Side-chain swaps in a minibinder for a bacterial branched-chain-amino-acid aminotransferase

The surface that the binder covered on this bacterial branched-chain-amino-acid aminotransferase ran from the enzyme's extended N-terminal segment, across a central helix and nearby loops, to its C-terminal helix and strand. All structures and binding outcomes described here came from computational prediction, and none was measured.

Target sequence: MVAAWEWGAYLGAENLKRGIRVRISSFTRHHVNAAMCKAKANGNYINSMLALQEALTGGYDEAVLLDTEGFVAEGSGENIFIVRRGVIYTPDLSSALEGITRETILELADELGFVVKEKRITRDELYVADEAFFTGTAAEVTPIREVDDRTIGAGGRGPITEKLQALFFEQVQGRRSAHPDWLTLVR

Starting binder, 88 residues: HRRRRLRRLMIRLALEIADHLRRNGERDVRVVVLSLDRDDRDGRPRTGSLVRVFSDKNVFVLEPSPDGAVDIFHRRGNTAKRVRLEIV

Predicted structure:
């Protein structure tokens, strides 16, 4: 027997262009235990759910969690990227979980000739970023226009985010000849 | 084996969604699996799968949930929702 549950609404295609409003959560990402990184799914899932609910109740679209040392980690179900002066940054894996969309964007960014650095990111670096965006299976590539009521960059999808988003959609829709080993067309 | 079995379930669900869209007259319906099957730079294999169904009007993305269910994200125009399917 298969049961289906409608579990929240997610913002539609307009937000892929406009971007979303985000709040830094009062919930922190659980302390990362290297021996248990892949076994921690249930504990981190609960904190992510609480962080998302906190943001939605506050009138935001999504949350960002900090790690226990106060560095930017990830969204409730997304990885986060920022752009500053033409350089792309994303938290390293001491702060954030792996994601297939994150890895896809890292590869596509390199292909486009962008400099990408995986490093710890401070809250201040997020606030002063020229662009910010989430990656995730549901979010795909979703721009962030505000964090904690502060406008990010110009307040919408930035030019580097737009290029990565467009290339990502071409890739996952099978409209590129590059990386044929990434895609299996089923029918 | 659990991961492989869940991937097969997701593909089967995606094909049912695709058949539904085709029966409703949608064109250019495709089911695509995105996989990054490469070793990462720290020596661990990078393996992940994302199953998508898309047409001109719809995108569905299927992924495993942490508790072994299937999450389905569906976007149509400016409407989007996420549904979890659990085997009971």

The binder's first strand paired with the target's C-terminal strand, its first helix lay alongside, and its fifth strand followed the target's N-terminal segment. Each mutant was made from, and compared with, the current lead, initially the starting binder. Swaps always refer to binder positions.

R22E replaced a first-helix arginine that hydrogen-bonded to the backbone of target Arg187. Predicted binding was stronger, and the mutant became the current lead. Glu22 formed a salt bridge with Arg187, and binder Ala18 packed against the same residue. Exchanging a like charge for an opposite one probably suited this positive end of the target.

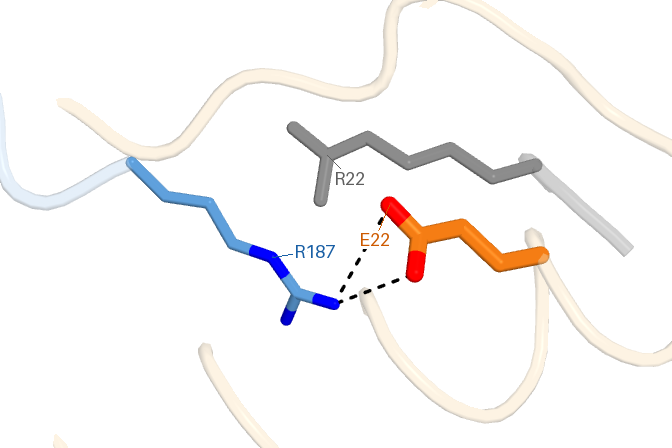
R22E beside target Arg187, with the old side chain in gray, the new one in orange and the target in blue. Throughout, dashed lines are the polar contacts of just the one model drawn; the text goes by what most predictions agree on, which may be fewer bonds.

E22F put an aromatic ring in place of the glutamate paired with target Arg187. The swap was predicted to be deleterious, and Glu22 stayed. Phe22 only grazed the arginine, suggesting that the ring offered too little packing to compensate for the lost charge pair.

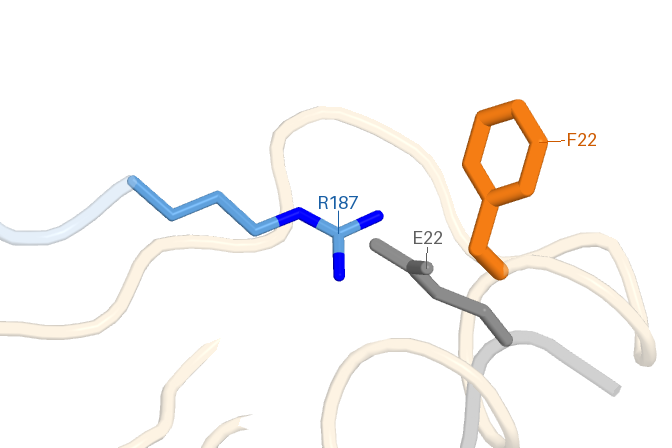
E22F and target Arg187.

R7M, E63Y and R82F were tested together. Binder Arg7 had no persistent target contact, Glu63 in the third strand hydrogen-bonded to and packed against target Thr137, and Arg82 in the fifth lay on target Trp7. The mutant was inferior by the score and was set aside. Met7 also lacked a stable partner, Tyr63 kept the packing without the hydrogen bond, and Phe82 moved to target Leu11 and Ala138. Losing the hydrogen bond or the tryptophan contact may have mattered, but the effects could not be separated.

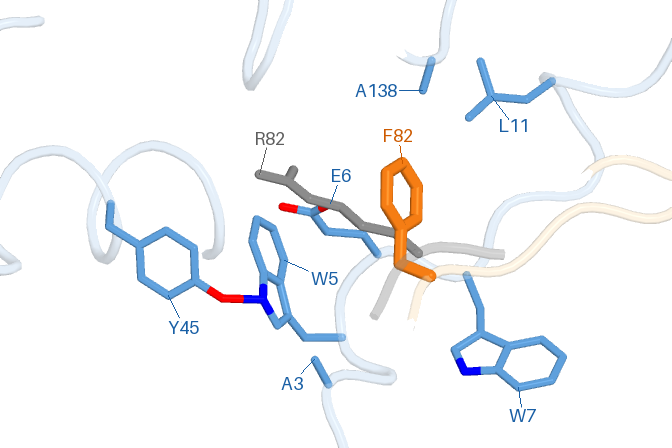
R82F among target Ala3, Trp5, Glu6, Trp7, Leu11, Tyr45 and Ala138.

R38I removed a first-strand arginine that formed salt bridges with Glu103 and Glu107 on the target's central helix. The mutant was expected to be a stronger binder and took over as the current lead. Ile38 packed against target Glu98 and Glu103. Glutamates have nonpolar stems, and covering them may have been worth more than exposed salt bridges, which compete with water. The branched side chain may also have favored the strand.

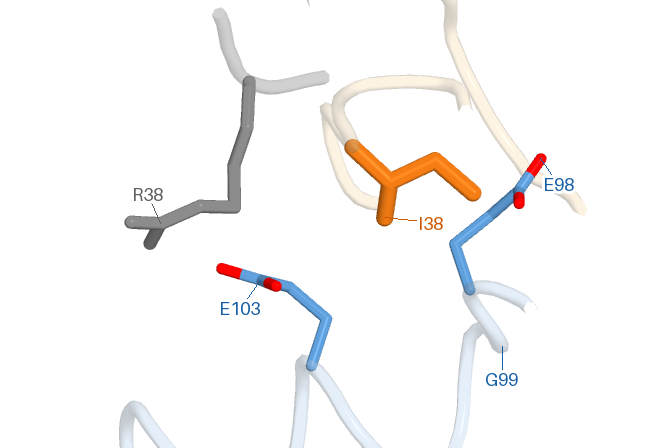
R38I near target Glu98, Gly99 and Glu103, with the old binder laid onto the new pose.

F54Y added a hydroxyl to the second-strand ring resting on target Gln173. This was expected to hurt, so Phe54 was retained. Tyr54 touched target Val172 as well as Gln173 but gained no hydrogen bond to the target. An unpartnered hydroxyl may have carried a cost, although the contacts did not clearly explain the result.

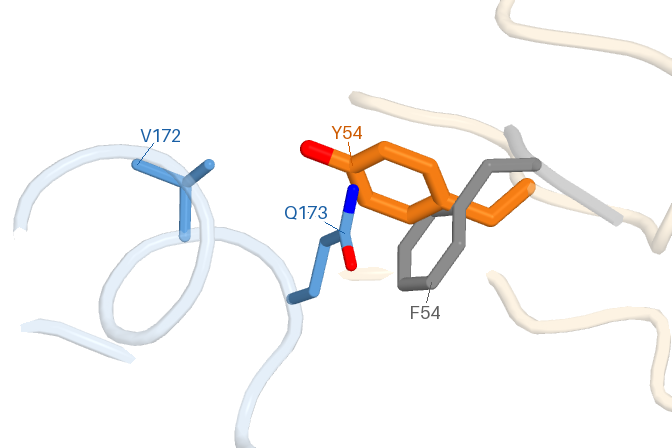
F54Y with target Val172 and Gln173.

K81R exchanged a fifth-strand lysine that packed on target Glu6 and formed a salt bridge with it. The swap was predicted to be neutral and was not adopted. Arg81 preserved the packing but not the salt bridge, which suggested that this charge pair contributed little.

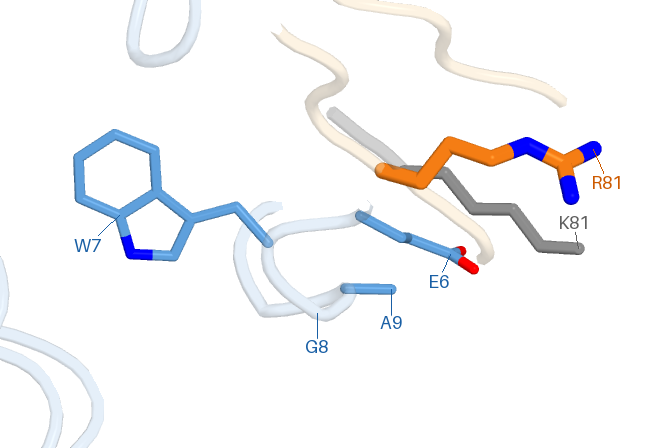
K81R alongside target Glu6, Trp7, Gly8 and Ala9.

A18D, D19E and V83L altered two regions at once. In the binder's first helix, Ala18 packed on target Arg187 and Asp19 formed a salt bridge with it, while fifth-strand Val83 packed on target Ala4. Predicted binding was much weaker, and the mutant was discarded. It could not be placed reliably on the target, so its contacts were unknown. Aspartate at a small packing position could have disturbed the helix, but any of the swaps might have been responsible.

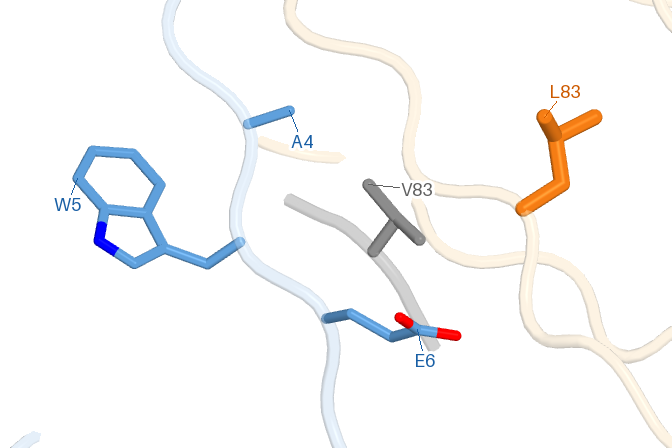
V83L near target Ala4, Trp5 and Glu6, with the mutant laid onto the earlier design's pose.

F73I replaced the fourth-strand ring lying against target Ala138. The current lead remained superior by the score. Ile73 touched both Thr137 and Ala138 of the target, and nearby binder Arg75 gained hydrogen bonds to the target backbone. These additions did not account for the decline; perhaps the broad ring filled the space better.

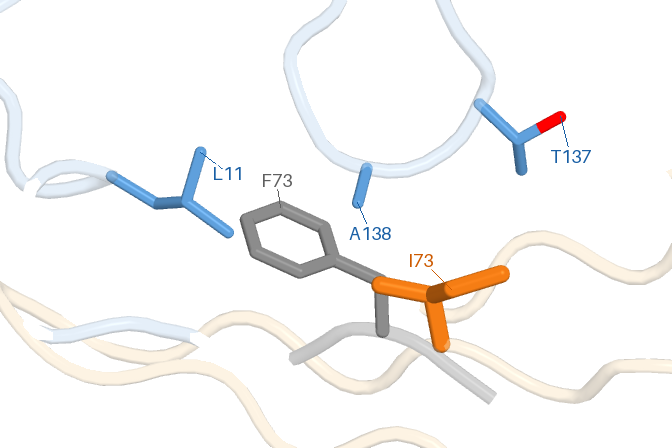
F73I with target Leu11, Thr137 and Ala138.

V61I lengthened a third-strand valine that packed on target Thr137. The swap was predicted to be beneficial and was carried forward. Ile61 held on to Thr137 and also reached target Glu140. The extra carbon probably filled a small gap while preserving the branching that suits a strand.

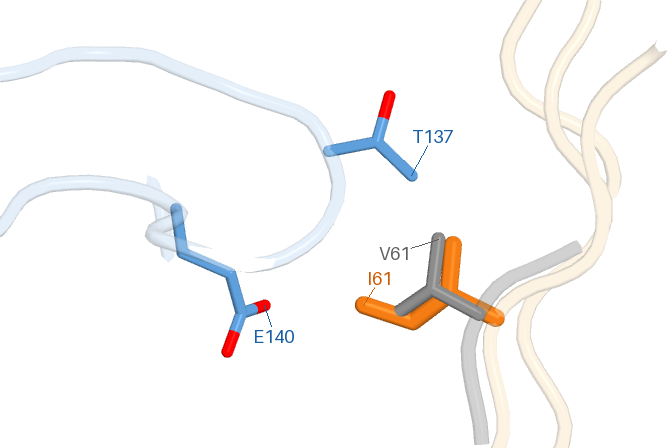
V61I against target Thr137 and Glu140.

L36F changed a first-strand leucine nestled among target Ile100, Glu103, Thr104 and Trp182. The mutant was expected to be a weaker binder and was not kept. Phe36 lost Thr104, and neighboring binder Leu34 came away from Ile100 and Trp182. A rigid ring seemed to fit this spot less well than a flexible chain.

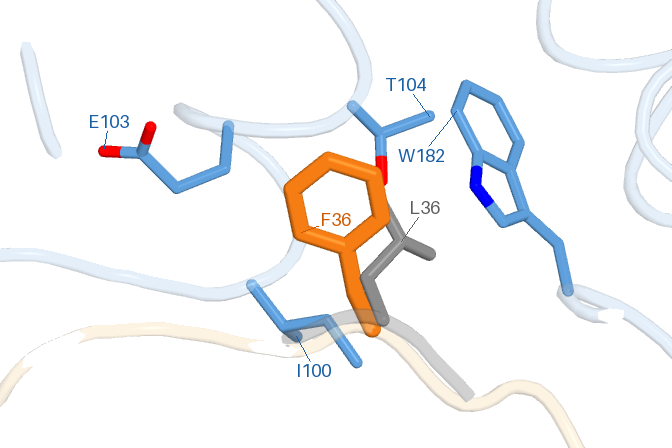
L36F among target Ile100, Glu103, Thr104 and Trp182.

I38S, R52N and A80F were combined in one mutant. Binder Ile38 packed on target Glu103, second-strand Arg52 paired with target Glu140 and lay on Val172, and fifth-strand Ala80 touched target Leu11. Together the swaps were predicted to be strongly deleterious and were dropped. Ser38 had no lasting contact, and Asn52 lost the salt bridge and scarcely reached Val172, while Phe80 spread over target Ala9, Leu11 and Ala138. The shortened side chains plausibly cost more than the ring returned, though none was tested alone.

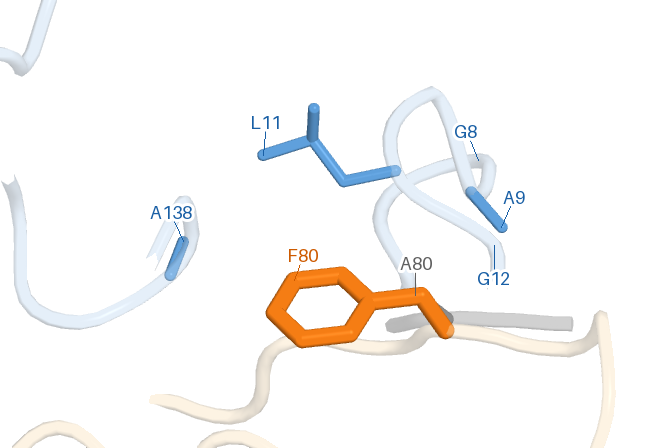
A80F with target Gly8, Ala9, Leu11, Gly12 and Ala138.

L13V shortened a first-helix leucine that had no consistent contact with the target. Predicted binding was essentially unchanged, and Leu13 stayed. Val13 likewise stood clear of the target, which probably explained the tolerance.

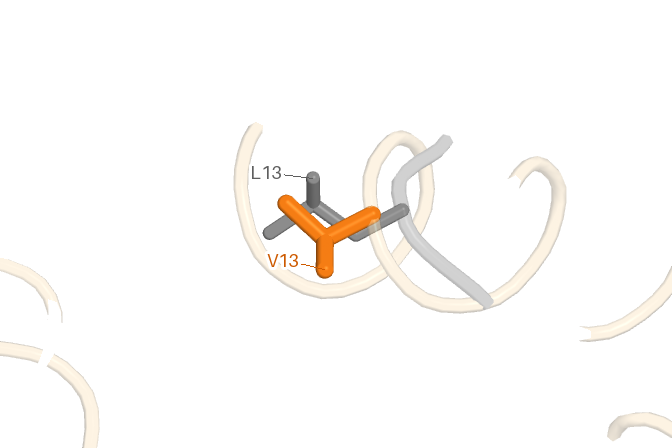
L13V, with no target residue close enough to be drawn.

V32A, I38P and L50S each replaced a hydrophobic strand residue. Binder Val32 packed on target Leu183 and Leu185, Ile38 on target Glu103, and Leu50 on target Ile100 and Thr137. The mutant was far inferior by the score, leaving the current lead in place. Ala32 kept both partners, but Pro38 made no regular contact, and Ser50 lost Ile100 and only brushed Thr137. Thinner packing was a likely cause, possibly compounded by proline, which lacks the backbone NH used in strand pairing. The share of each swap was unresolved.

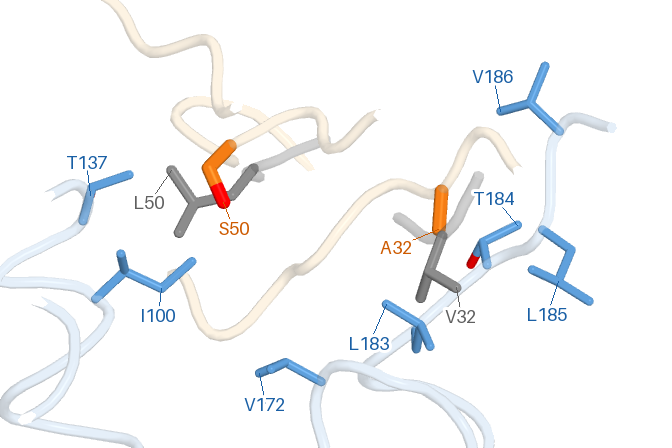
V32A and L50S with target Ile100, Thr137, Val172 and Leu183 through Val186.

G77F placed a large side chain on a loop glycine whose backbone hydrogen-bonded to that of target Ala13. Predicted binding was weaker, and the glycine was retained. Phe77 lost that bond and found no stable contact in return. The loop may have needed a backbone conformation that glycine adopts more easily.

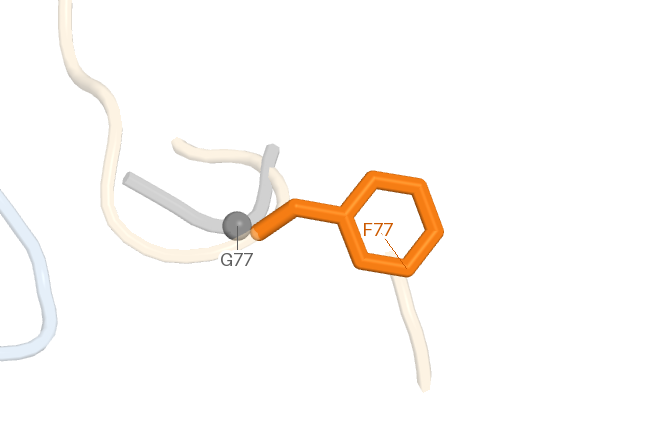
G77F, with no target residue near enough to be shown.

V32Q, F54Y and R75S involved three strands. Binder Val32 lay on target Leu183 and Leu185, Phe54 on target Gln173, and Arg75 on target Gly12 while forming a salt bridge with Glu140. The combination was expected to hurt severely and was rejected. No dependable binding pose emerged. F54Y had already been unfavorable alone; a polar group beside the leucines and the removal of the arginine's charge may have added to the cost.

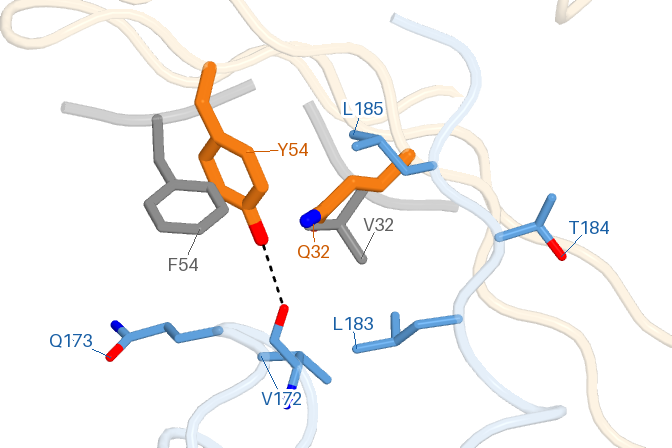
V32Q and F54Y near target Val172, Gln173, Leu183, Thr184 and Leu185.

L36R, D39R and R41A clustered in the first strand and the following loop. Binder Leu36 packed on target Ile100, Glu103, Thr104 and Trp182, Asp39 just reached target Glu98, and Arg41 lay against target Lys38. The mutant was superior by the score and became the current lead. Arg36 still packed on Ile100, Glu103 and Trp182, and added hydrogen bonds to Thr104 and the Glu103 backbone and a salt bridge with Glu107. Arg39 packed on Glu98 and made a backbone hydrogen bond with it, while Ala41 made only glancing contacts. Better charge matching was a plausible reason, since positive groups arrived at an acidic patch and one left a lysine, but no swap could be credited individually.

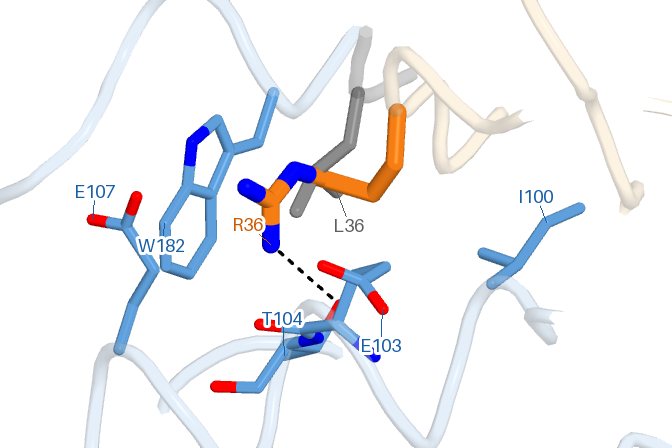
L36R with target Ile100, Glu103, Thr104, Glu107 and Trp182.

V31I, S49H and V88N were introduced together. First-strand Val31 packed on target Val186 and Arg187 and hydrogen-bonded to their backbone, second-strand Ser49 skimmed target Ile100, and terminal Val88 packed on target Met1. The set was expected to help and was adopted. Ile31 kept the same contacts, while His49 and Asn88 touched the target only lightly. Binder Arg7 gained a hydrogen bond to target Thr184, and binder Arg30 one to the Arg187 backbone. A closer fit along the target's C-terminal strand was possible, but the contacts did not single out a cause.

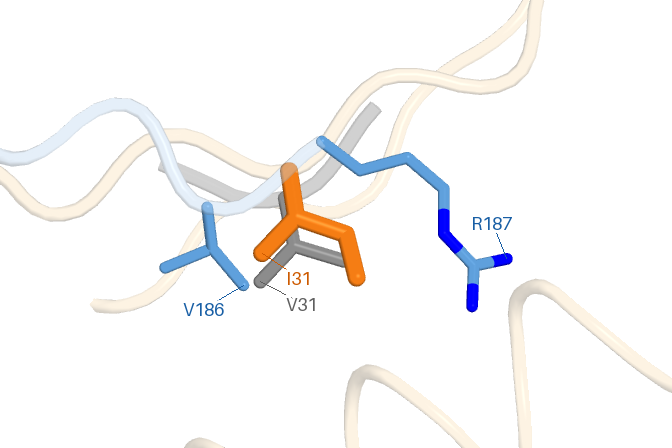
V31I against target Val186 and Arg187.

This mutant was the best design overall, carrying R22E, V31I, L36R, R38I, D39R, R41A, S49H, V61I and V88N. Its interface was modelled with confidence, and its predicted binding was much stronger than that of the starting binder.

Final binder: HRRRRLRRLMIRLALEIADHLERNGERDVRIVVLSRDIRDADGRPRTGHLVRVFSDKNVFILEPSPDGAVDIFHRRGNTAKRVRLEIN

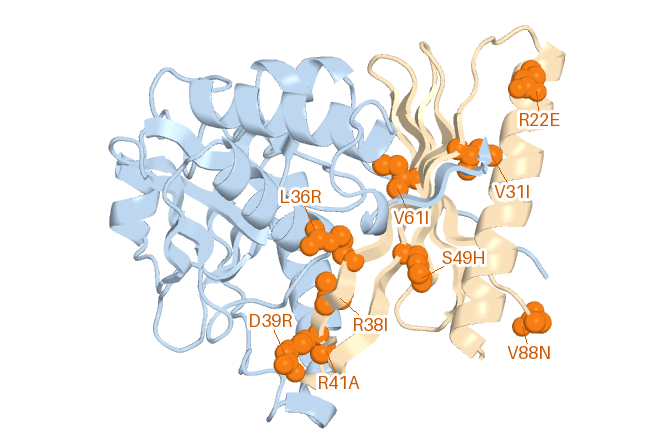
The final complex, with the target in pale blue, the binder in pale orange and side chains that differ from the start as orange spheres.

Overall, the predictions favored a binder that paired its first strand with target Trp182 through Arg187 and covered the adjoining surface with hydrophobic side chains. Binder positions 11, 15, 31, 32 and 34 supplied that cover, Leu50 spanned target Ile100 and Thr137, and isoleucine suited positions 38 and 61. Phenylalanine was preferred at 54 and 73, and glycine at 77. The favored designs also placed glutamate at 22 against target Arg187, arginines at 52 and 75 against target Glu140, and Glu63 against target Thr137. Arginines at 36 and 39 faced the acidic patch from target Glu98 to Glu107, although the support for them came only from a combined mutant. The predictions argued against phenylalanine at 22, 36 or 77, tyrosine at 54, isoleucine at 73, and combinations that stripped packing from positions 38 and 50 or removed the arginines facing Glu140.